Interviewer: Which surface of the target does this nanobody cover? The target is an antibiotic biosynthesis monooxygenase from Actinomycetes: MLVVNRFQVTDVEVFRADARAALKALSARPGFVAGHCGGSVDEEETWVLVTRWDSVGSYRRALSAYDVKMYATPLLARALPEASAFEVNLEAGPDGDVVEHDSDRSAQPWRGSTDDGAARR

The starting nanobody is: EVQLVESGGGLVQPGGSLRLSCAASGSTDGIEWMAWYRQAPGKGRELVAGILKDGEIGYADSVKGRFTISRDNAKNTLYLQMNSLRPEDTAVYYCAFAEVSPTTLRVIMYWGQGTLVTVSS

Predicted starting complex, target first:
């Protein structure tokens, strides 16, 4: 599970403090794999927060946790209104192996397609 | 689509009390977080108190023992009882409800317009 949130940021110090608190809360949750917050090299005010989770369920449970509601939810709600939650389909490490992942959504109802989870990707 | 209207703010002397109300309208079925935030002049917006869907309550350390958050499900109203008010409690107080879409995992936060609380002698 990969979560990508983009932000338009006018006060970088405030944003970085908010992002630090959000990452601290999210990283304490079961199933958290990694998180990164960075500024765009191309667009001066664009920042991204990226988190990786071992499952869709782990991310859903994290969003329900008290510390996440307190410290992360207000920041996440300010993200640009675009697609942000992605199933990891392909993954590679520095050894060059490309691993294909099964869809967590194959057992869940989805809007638009009953699909094979890969319909339209 | 939740609409929030705050009331109960005003001018009060140090040591006094106020009760803030937040009337919610629209569908609240998906709401997982109900909270009061505040913003003092020249400062960022900070959490005061929040209630999870399961009833777990949290307070900022600065207000513990003085403020009480509560909800009336029949009236669909969130309350903040503020006792032993101090000048540093002066801020615009905002009611906020948050939901997470079960299908897209987007975090959506609804805000009221805010109600001003001034604590001054």
């Amino acid at each position: 599970m990969l979560v990508v949130n983009r932000f338009q940021v006018t006060d970088v110090e405030v944003f970085r403090a908010d992002a630090r608190a959000a990452l601290k809360a999210l990283s304490a949750r079961p199933g958290f794999v990694a998180g990164h917050c960075g500024g765009s090299v191309d667009e001066e005010e664009t920042w991204v927060l990226v988190t990786r989770w071992d499952s869709v369920g782990s991310y859903r449970r994290a969003l329900s946790a008290y510390d996440v509601k307190m410290y992360a939810t207000p920041l996440l709600a300010r993200a640009l209104p675009e697609a942000s939650a992605f199933e990891v389909n392909l993954e590679a490490g520095p050894d060059g192996d490309v691993v294909e992942h099964d869809s967590d959504r194959s057992a869940q109802p989805w809007r638009g397609s009953t699909d094979d989870g890969a319909a339209r990707r | 689509e939740v609409q929030l209207v705050e009331s109960g703010g005003g001018l009060v002397q140090p040591g006094g009390s106020l009760r803030l109300s937040c009337a919610a309208s629209g569908s609240t079925d998906g709401i997982e977080w109900m909270a009061w935030y505040r913003q003092a002049p020249g400062k960022g917006r900070e959490l005061v108190a929040g209630i999870l869907k399961d009833g777990e309550i949290g307070y900022a350390d600065s207000v513990k023992g003085r403020f009480t958050i509560s909800r009336d499900n029949a009236k669909n109203t969130l309350y903040l009882q503020m006792n032993s008010l101090r000048p540093e409690d002066t801020a615009v107080y905002y009611c906020a409800f948050a939901e997470v879409s079960p299908t897209t995992l987007r975090v959506i936060m609804y805000w009221g317009q805010g109600t001003l609380v001034t604590v001054s002698s």

Designer: It covers a mostly helical surface, including the target's Leu63, Tyr66, Lys69, Met70 and Pro74, and a neighbouring loop. All the structures and outcomes here are computed predictions, untested by experiment.

Interviewer: What does arginine in place of the binder's Tyr59, in CDR2, do?

Designer: Predicted binding is about the same. The backbone hydrogen bond to target Tyr66 disappears, but binder Trp33 and Tyr37 gain hydrogen bonds to the target's backbone, which may compensate. The starting design remains the parent sequence.

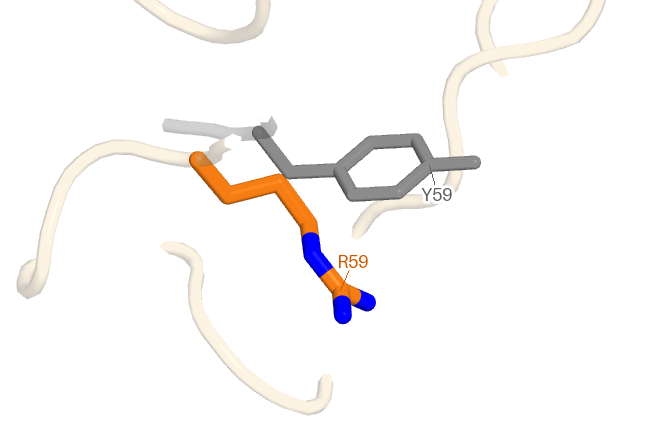
Arginine (orange) in place of binder Tyr59 (gray), with no target residue, blue in these close-ups, near enough to draw. These views use one predicted model apiece and draw its polar contacts as dashes; the description keeps to bonds found in a majority of the models.

Interviewer: And aspartate in place of Leu52 with threonine in place of Gly58, both in CDR2?

Designer: The pair is predicted to diminish binding. In the parent sequence, Leu52 rests against target Tyr66 and Lys69, while Gly58 grazes Tyr66. The mutant cannot be placed reliably, so unwelcome charge at 52 and crowding at 58 are only possibilities.

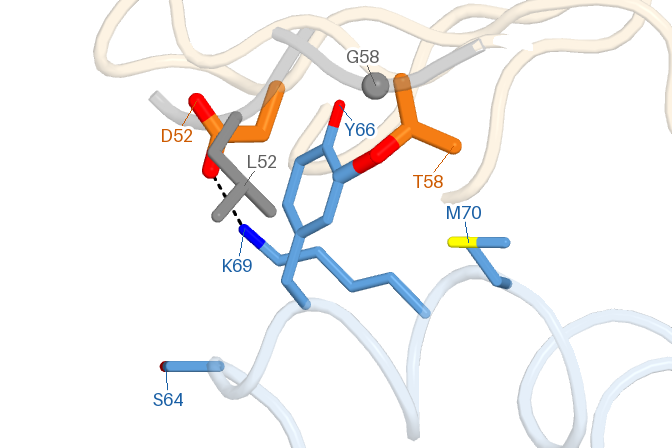
Aspartate in place of Leu52 and threonine in place of Gly58, near target Tyr66, Lys69 and Met70.

Interviewer: What about leucine in place of Gly58, with isoleucine in place of Leu105 in CDR3?

Designer: Predicted binding is much weaker, with no dependable structure for the complex. Leu105 normally nestles against the target's Tyr59, Arg60 and Ala85. Isoleucine branches closer to the backbone and might fit poorly, but the bulk added at 58 could equally be responsible.

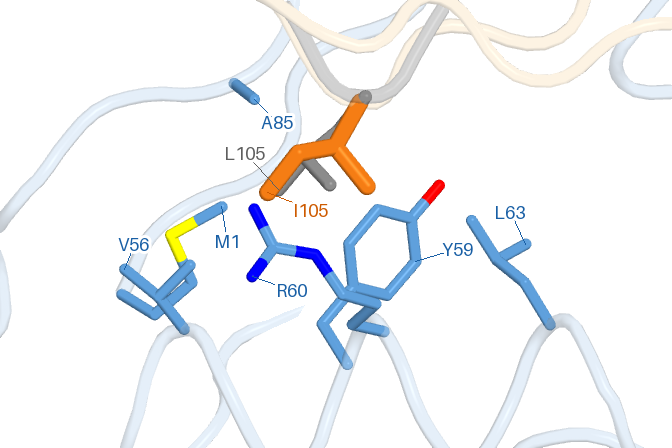
Isoleucine in place of Leu105, near target Tyr59, Arg60, Leu63 and Ala85.

Interviewer: In CDR1, how does phenylalanine in place of Glu32 fare?

Designer: It is predicted to diminish binding sharply. Glu32 forms a salt bridge with target Lys69, which phenylalanine cannot do. The large, rigid ring may also be hard to accommodate, though the mutant's position is uncertain.

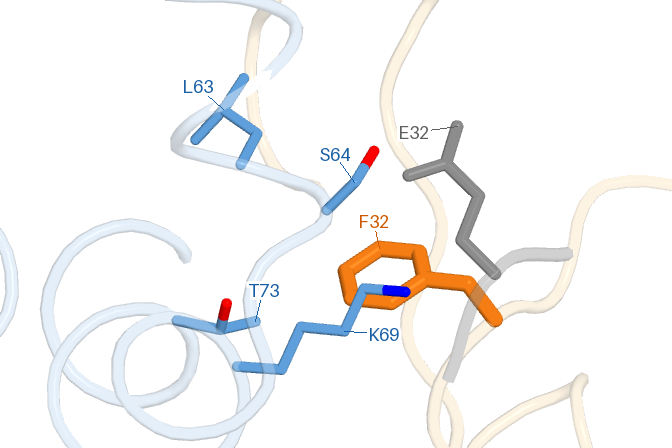
Phenylalanine in place of Glu32, near target Leu63, Lys69 and Thr73.

Interviewer: Take phenylalanine in place of Val100 and leucine in place of Arg106, in CDR3.

Designer: That mutant's predicted binding is far weaker. Val100 contacts target Leu63, and Arg106 lies against target Glu82, hydrogen bonding to its backbone. No trustworthy arrangement emerges, but the ring may crowd Leu63, and leucine's side chain cannot donate a hydrogen bond.

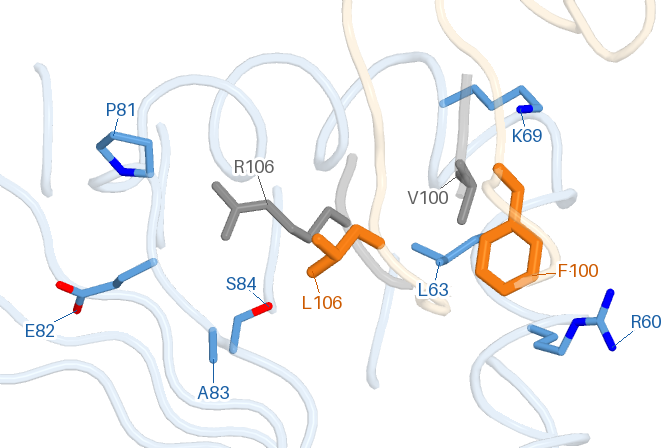
Phenylalanine in place of Val100 and leucine in place of Arg106, near target Leu63, Pro81 and Glu82.

Interviewer: What happens with glutamine in place of Glu32 and phenylalanine in place of Leu52?

Designer: Predicted binding is again much weaker. Both original residues touch target Lys69, so the mutant removes a charge and adds bulk around one lysine. Its contacts are unresolved, and neither change can be singled out.

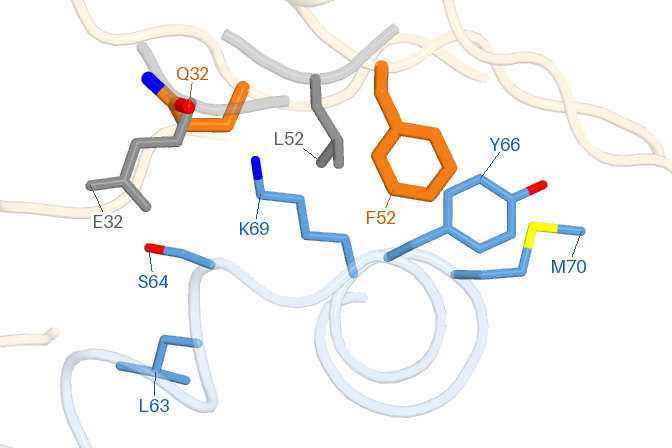
Glutamine in place of Glu32 and phenylalanine in place of Leu52, near target Tyr66 and Lys69.

Interviewer: And serine in place of Leu52, alone?

Designer: Predicted binding is essentially unchanged. Serine gives up leucine's packing against target Tyr66 and only brushes Lys69, suggesting that this position does not need a hydrophobic side chain. The parent sequence keeps leucine.

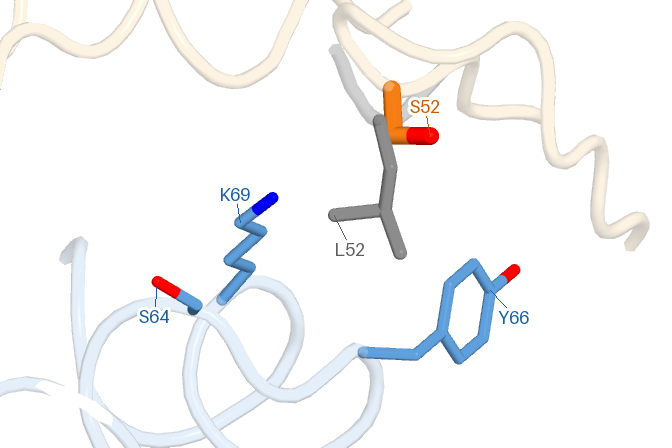
Serine in place of Leu52, near target Ser64, Tyr66 and Lys69.

Interviewer: How about leucine in place of Glu32?

Designer: Predicted binding holds level, and the change is not kept. The salt bridge to target Lys69 goes, but the binder shifts, bringing its Trp33 onto target Thr73 and its Leu47 onto target Tyr71 while shedding some other contacts. The charge seems dispensable, so phenylalanine's problem is more likely its shape.

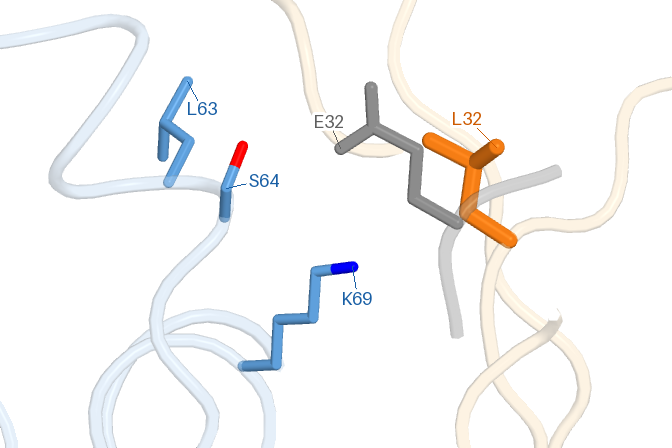
Leucine in place of Glu32, near target Leu63, Ser64 and Lys69.

Interviewer: In CDR3, what does tryptophan in place of Val107 do?

Designer: It is predicted to diminish binding greatly. Valine sits against Leu76 and Ala77 on a target helix. The mutant has no reliable placement, plausibly because the indole ring is too big for that space.

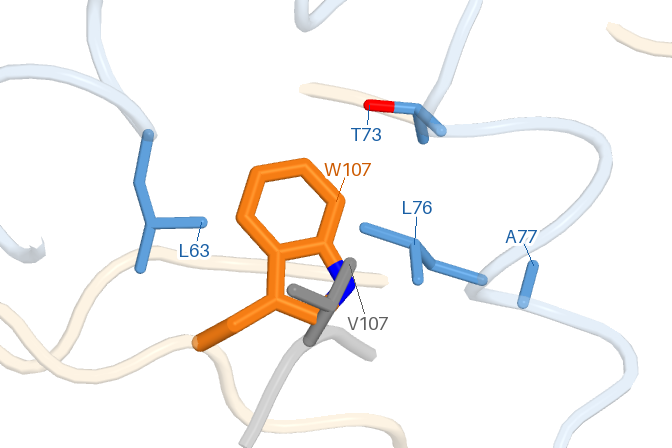
Tryptophan in place of Val107, near target Thr73, Leu76 and Ala77.

Interviewer: And glutamine in place of Gly58?

Designer: Predicted binding is weaker, with the geometry uncertain. Glycine lies just within reach of target Tyr66. With this change isolated, and the threonine and leucine mutants also faring poorly, I infer there is little room for a side chain.

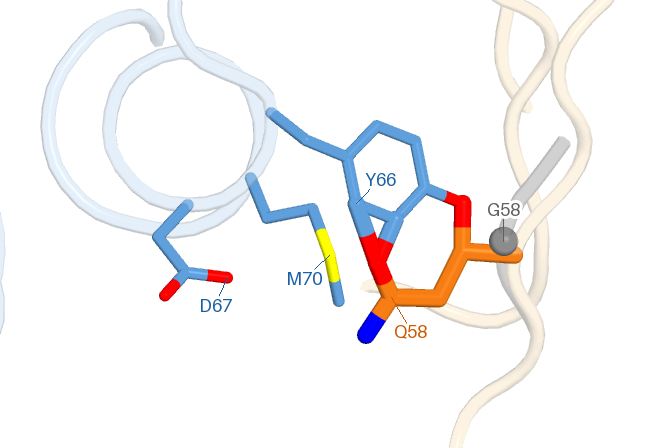
Glutamine in place of Gly58, near target Tyr66, Asp67 and Met70.

Interviewer: What about alanine in place of Val107?

Designer: That is predicted to diminish binding. The new contacts cannot be assigned, but a lone methyl group probably falls short of target Leu76 and Ala77, which valine reaches.

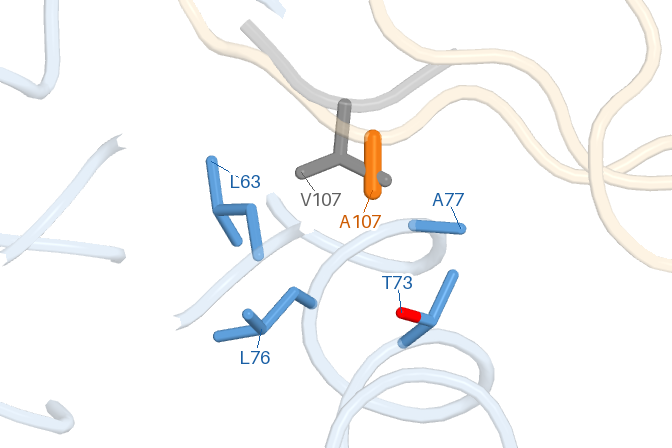
Alanine in place of Val107, near target Leu76 and Ala77.

Interviewer: And isoleucine in place of Val107?

Designer: Predicted binding stays much the same. Isoleucine keeps target Leu76 and Ala77 and adds Thr73 as the binder shifts. The site appears to suit a medium, branched hydrophobic residue, and valine stays.

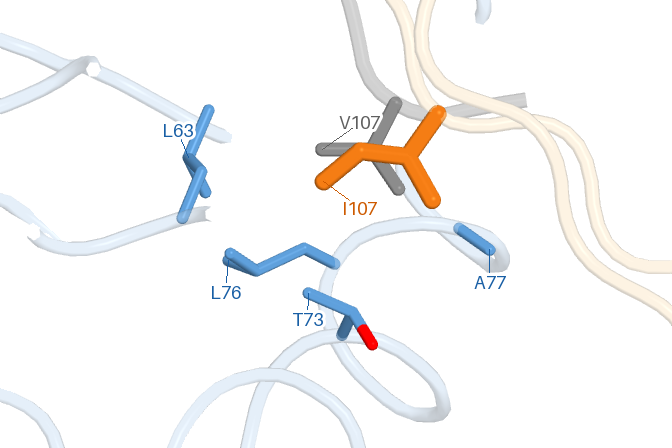
Isoleucine in place of Val107, near target Thr73, Leu76 and Ala77.

Interviewer: What comes of phenylalanine in place of Asp29, in CDR1, with isoleucine in place of Val100?

Designer: Predicted binding is stronger, and this mutant becomes the parent sequence. Position 29 has no stable target contact either way. Ile100 retains target Leu63, which binder Leu105 now touches too. In the framework, Tyr37 gains a hydrogen bond to target Met70's backbone and Leu47 meets target Tyr71, although binder Trp33 and Leu52 lose some packing. Fuller hydrophobic cover of Leu63 may help, but the two changes cannot be separated.

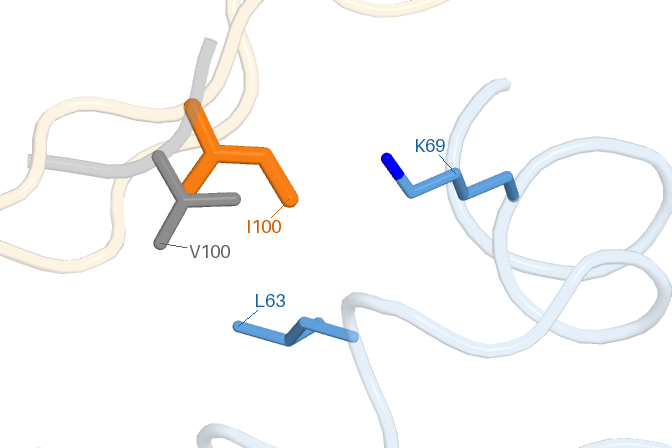
Isoleucine in place of Val100, near target Leu63 and Lys69.

Interviewer: How does tyrosine in place of Glu99, in CDR3, fare?

Designer: It is predicted to boost binding and is carried forward. Neither residue steadily touches the target. Binder Arg106 gains target Pro81 while binder Leu105 leaves target Leu63, so the effect may come through the loop's shape.

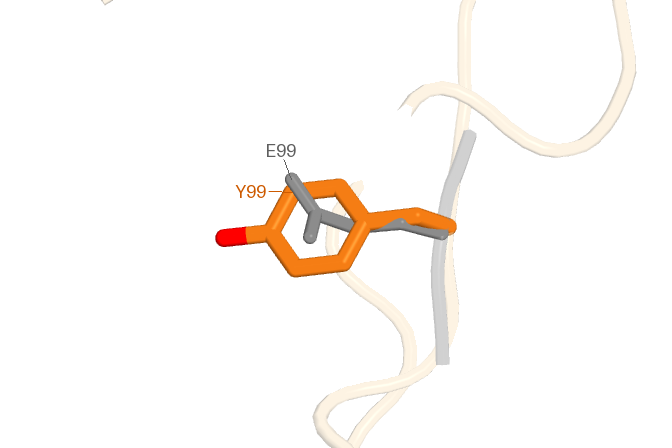
Tyrosine in place of Glu99, with no target residue near enough to draw.

Interviewer: And aspartate in place of Ser101, in the same loop?

Designer: Predicted binding is stronger, so aspartate joins the parent sequence. Neither residue makes a lasting target contact, and the unchanged interface offers no explanation.

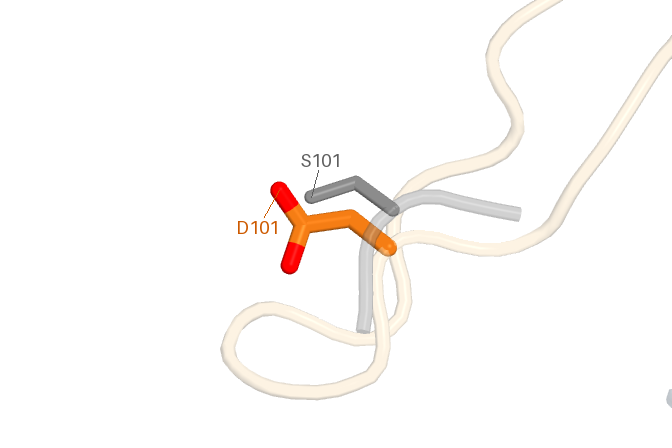
Aspartate in place of Ser101, with no target residue close enough to show.

Interviewer: What about glutamate in place of Tyr99 and valine in place of Ile100?

Designer: This double reversion is predicted to diminish binding greatly. Position 99 still makes no steady contact, and valine now misses target Leu63. The binder also loses its Glu32 salt bridge, Glu56's packing against target Tyr66 and Pro102's backbone hydrogen bond to target Arg60, though its Gly50 gains one to Tyr66. Together, the two residues may help position CDR3, and the parent sequence keeps Tyr99 and Ile100.

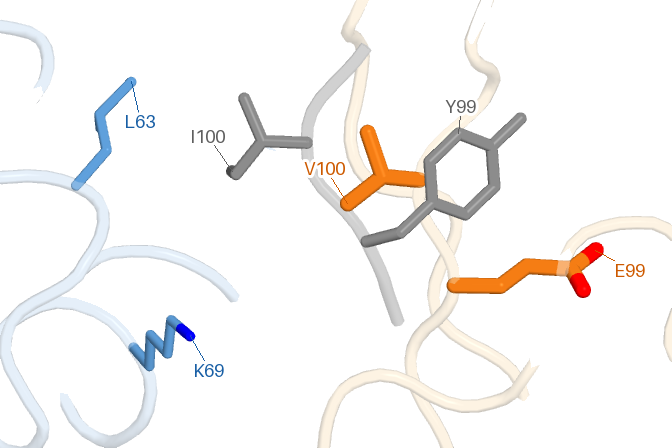
Glutamate in place of Tyr99 and valine in place of Ile100, with target Leu63 and Lys69.

Interviewer: Take glycine in place of Ala98 and valine in place of Thr103, both in CDR3.

Designer: Together they are predicted to boost binding, and both are kept. Neither position steadily contacts the target, before or after. Binder Gly50 gains a backbone hydrogen bond to target Tyr66, and binder Met109 settles against target Ala77, suggesting an indirect adjustment of the fit.

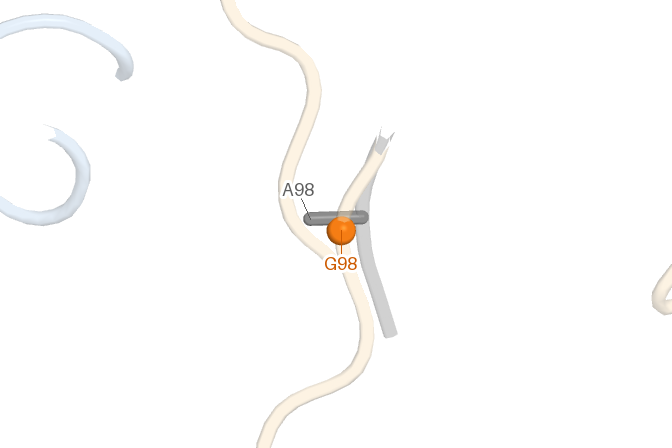
Glycine in place of Ala98, with no target residue near enough to draw.

Interviewer: And glycine in place of Ile100 with aspartate in place of Thr104?

Designer: Predicted binding is far weaker. Glycine loses the contact with target Leu63, and aspartate loses threonine's light touch on target Ser84 and Ala85. Uncovering Leu63 is a plausible cause, as in the double reversion, but the added charge could matter too.

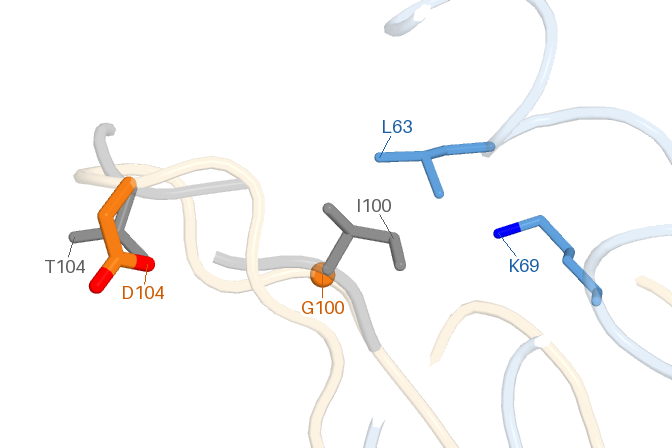
Glycine in place of Ile100 and aspartate in place of Thr104, with target Leu63 and Lys69.

Interviewer: Which design comes out best overall?

Designer: The one carrying Phe29, Gly98, Tyr99, Ile100, Asp101 and Val103. Its interface is modelled with confidence, and its predicted binding is much stronger than the starting nanobody's: EVQLVESGGGLVQPGGSLRLSCAASGSTFGIEWMAWYRQAPGKGRELVAGILKDGEIGYADSVKGRFTISRDNAKNTLYLQMNSLRPEDTAVYYCAFGYIDPVTLRVIMYWGQGTLVTVSS

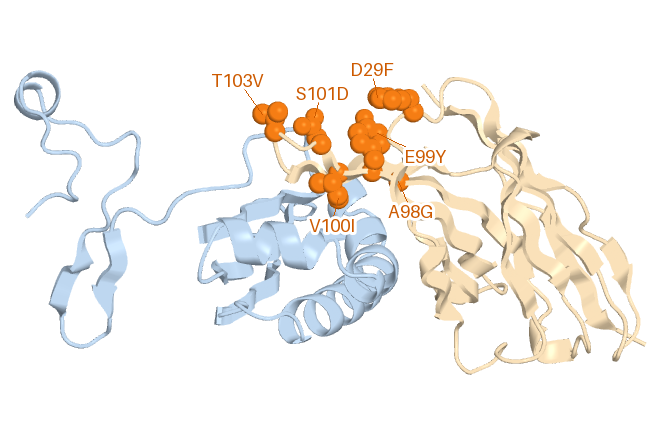
The final complex, with the target pale blue, the binder pale orange and side chains that differ from the start as orange spheres.

Interviewer: So what does this target want from a binder?

Designer: The predictions favor moderately sized hydrophobic side chains along its helices. In CDR3, Ile100 covers target Leu63, Leu105 meets target Tyr59 and Arg60, and Val107 and Met109 together cover target Thr73, Pro74, Leu76 and Ala77. The binder's Trp33, Tyr37, Leu47 and Trp111 extend that packing around target Met70 and Pro74. Backbone hydrogen bonds link binder Gly50 and Gly58 to target Tyr66, and binder Pro102 to target Arg60.

On the binder, the predictions favor glycine at 58 and valine or isoleucine at 107, and tolerate leucine at 32 or serine at 52. They also reward some CDR3 changes outside direct contact, such as Tyr99 and Asp101. They argue against aromatic rings at 32 and 107, shrinking 107 and adding a side chain at 58. Less certainly, since the evidence comes from paired changes, they disfavor both phenylalanine and glycine at 100.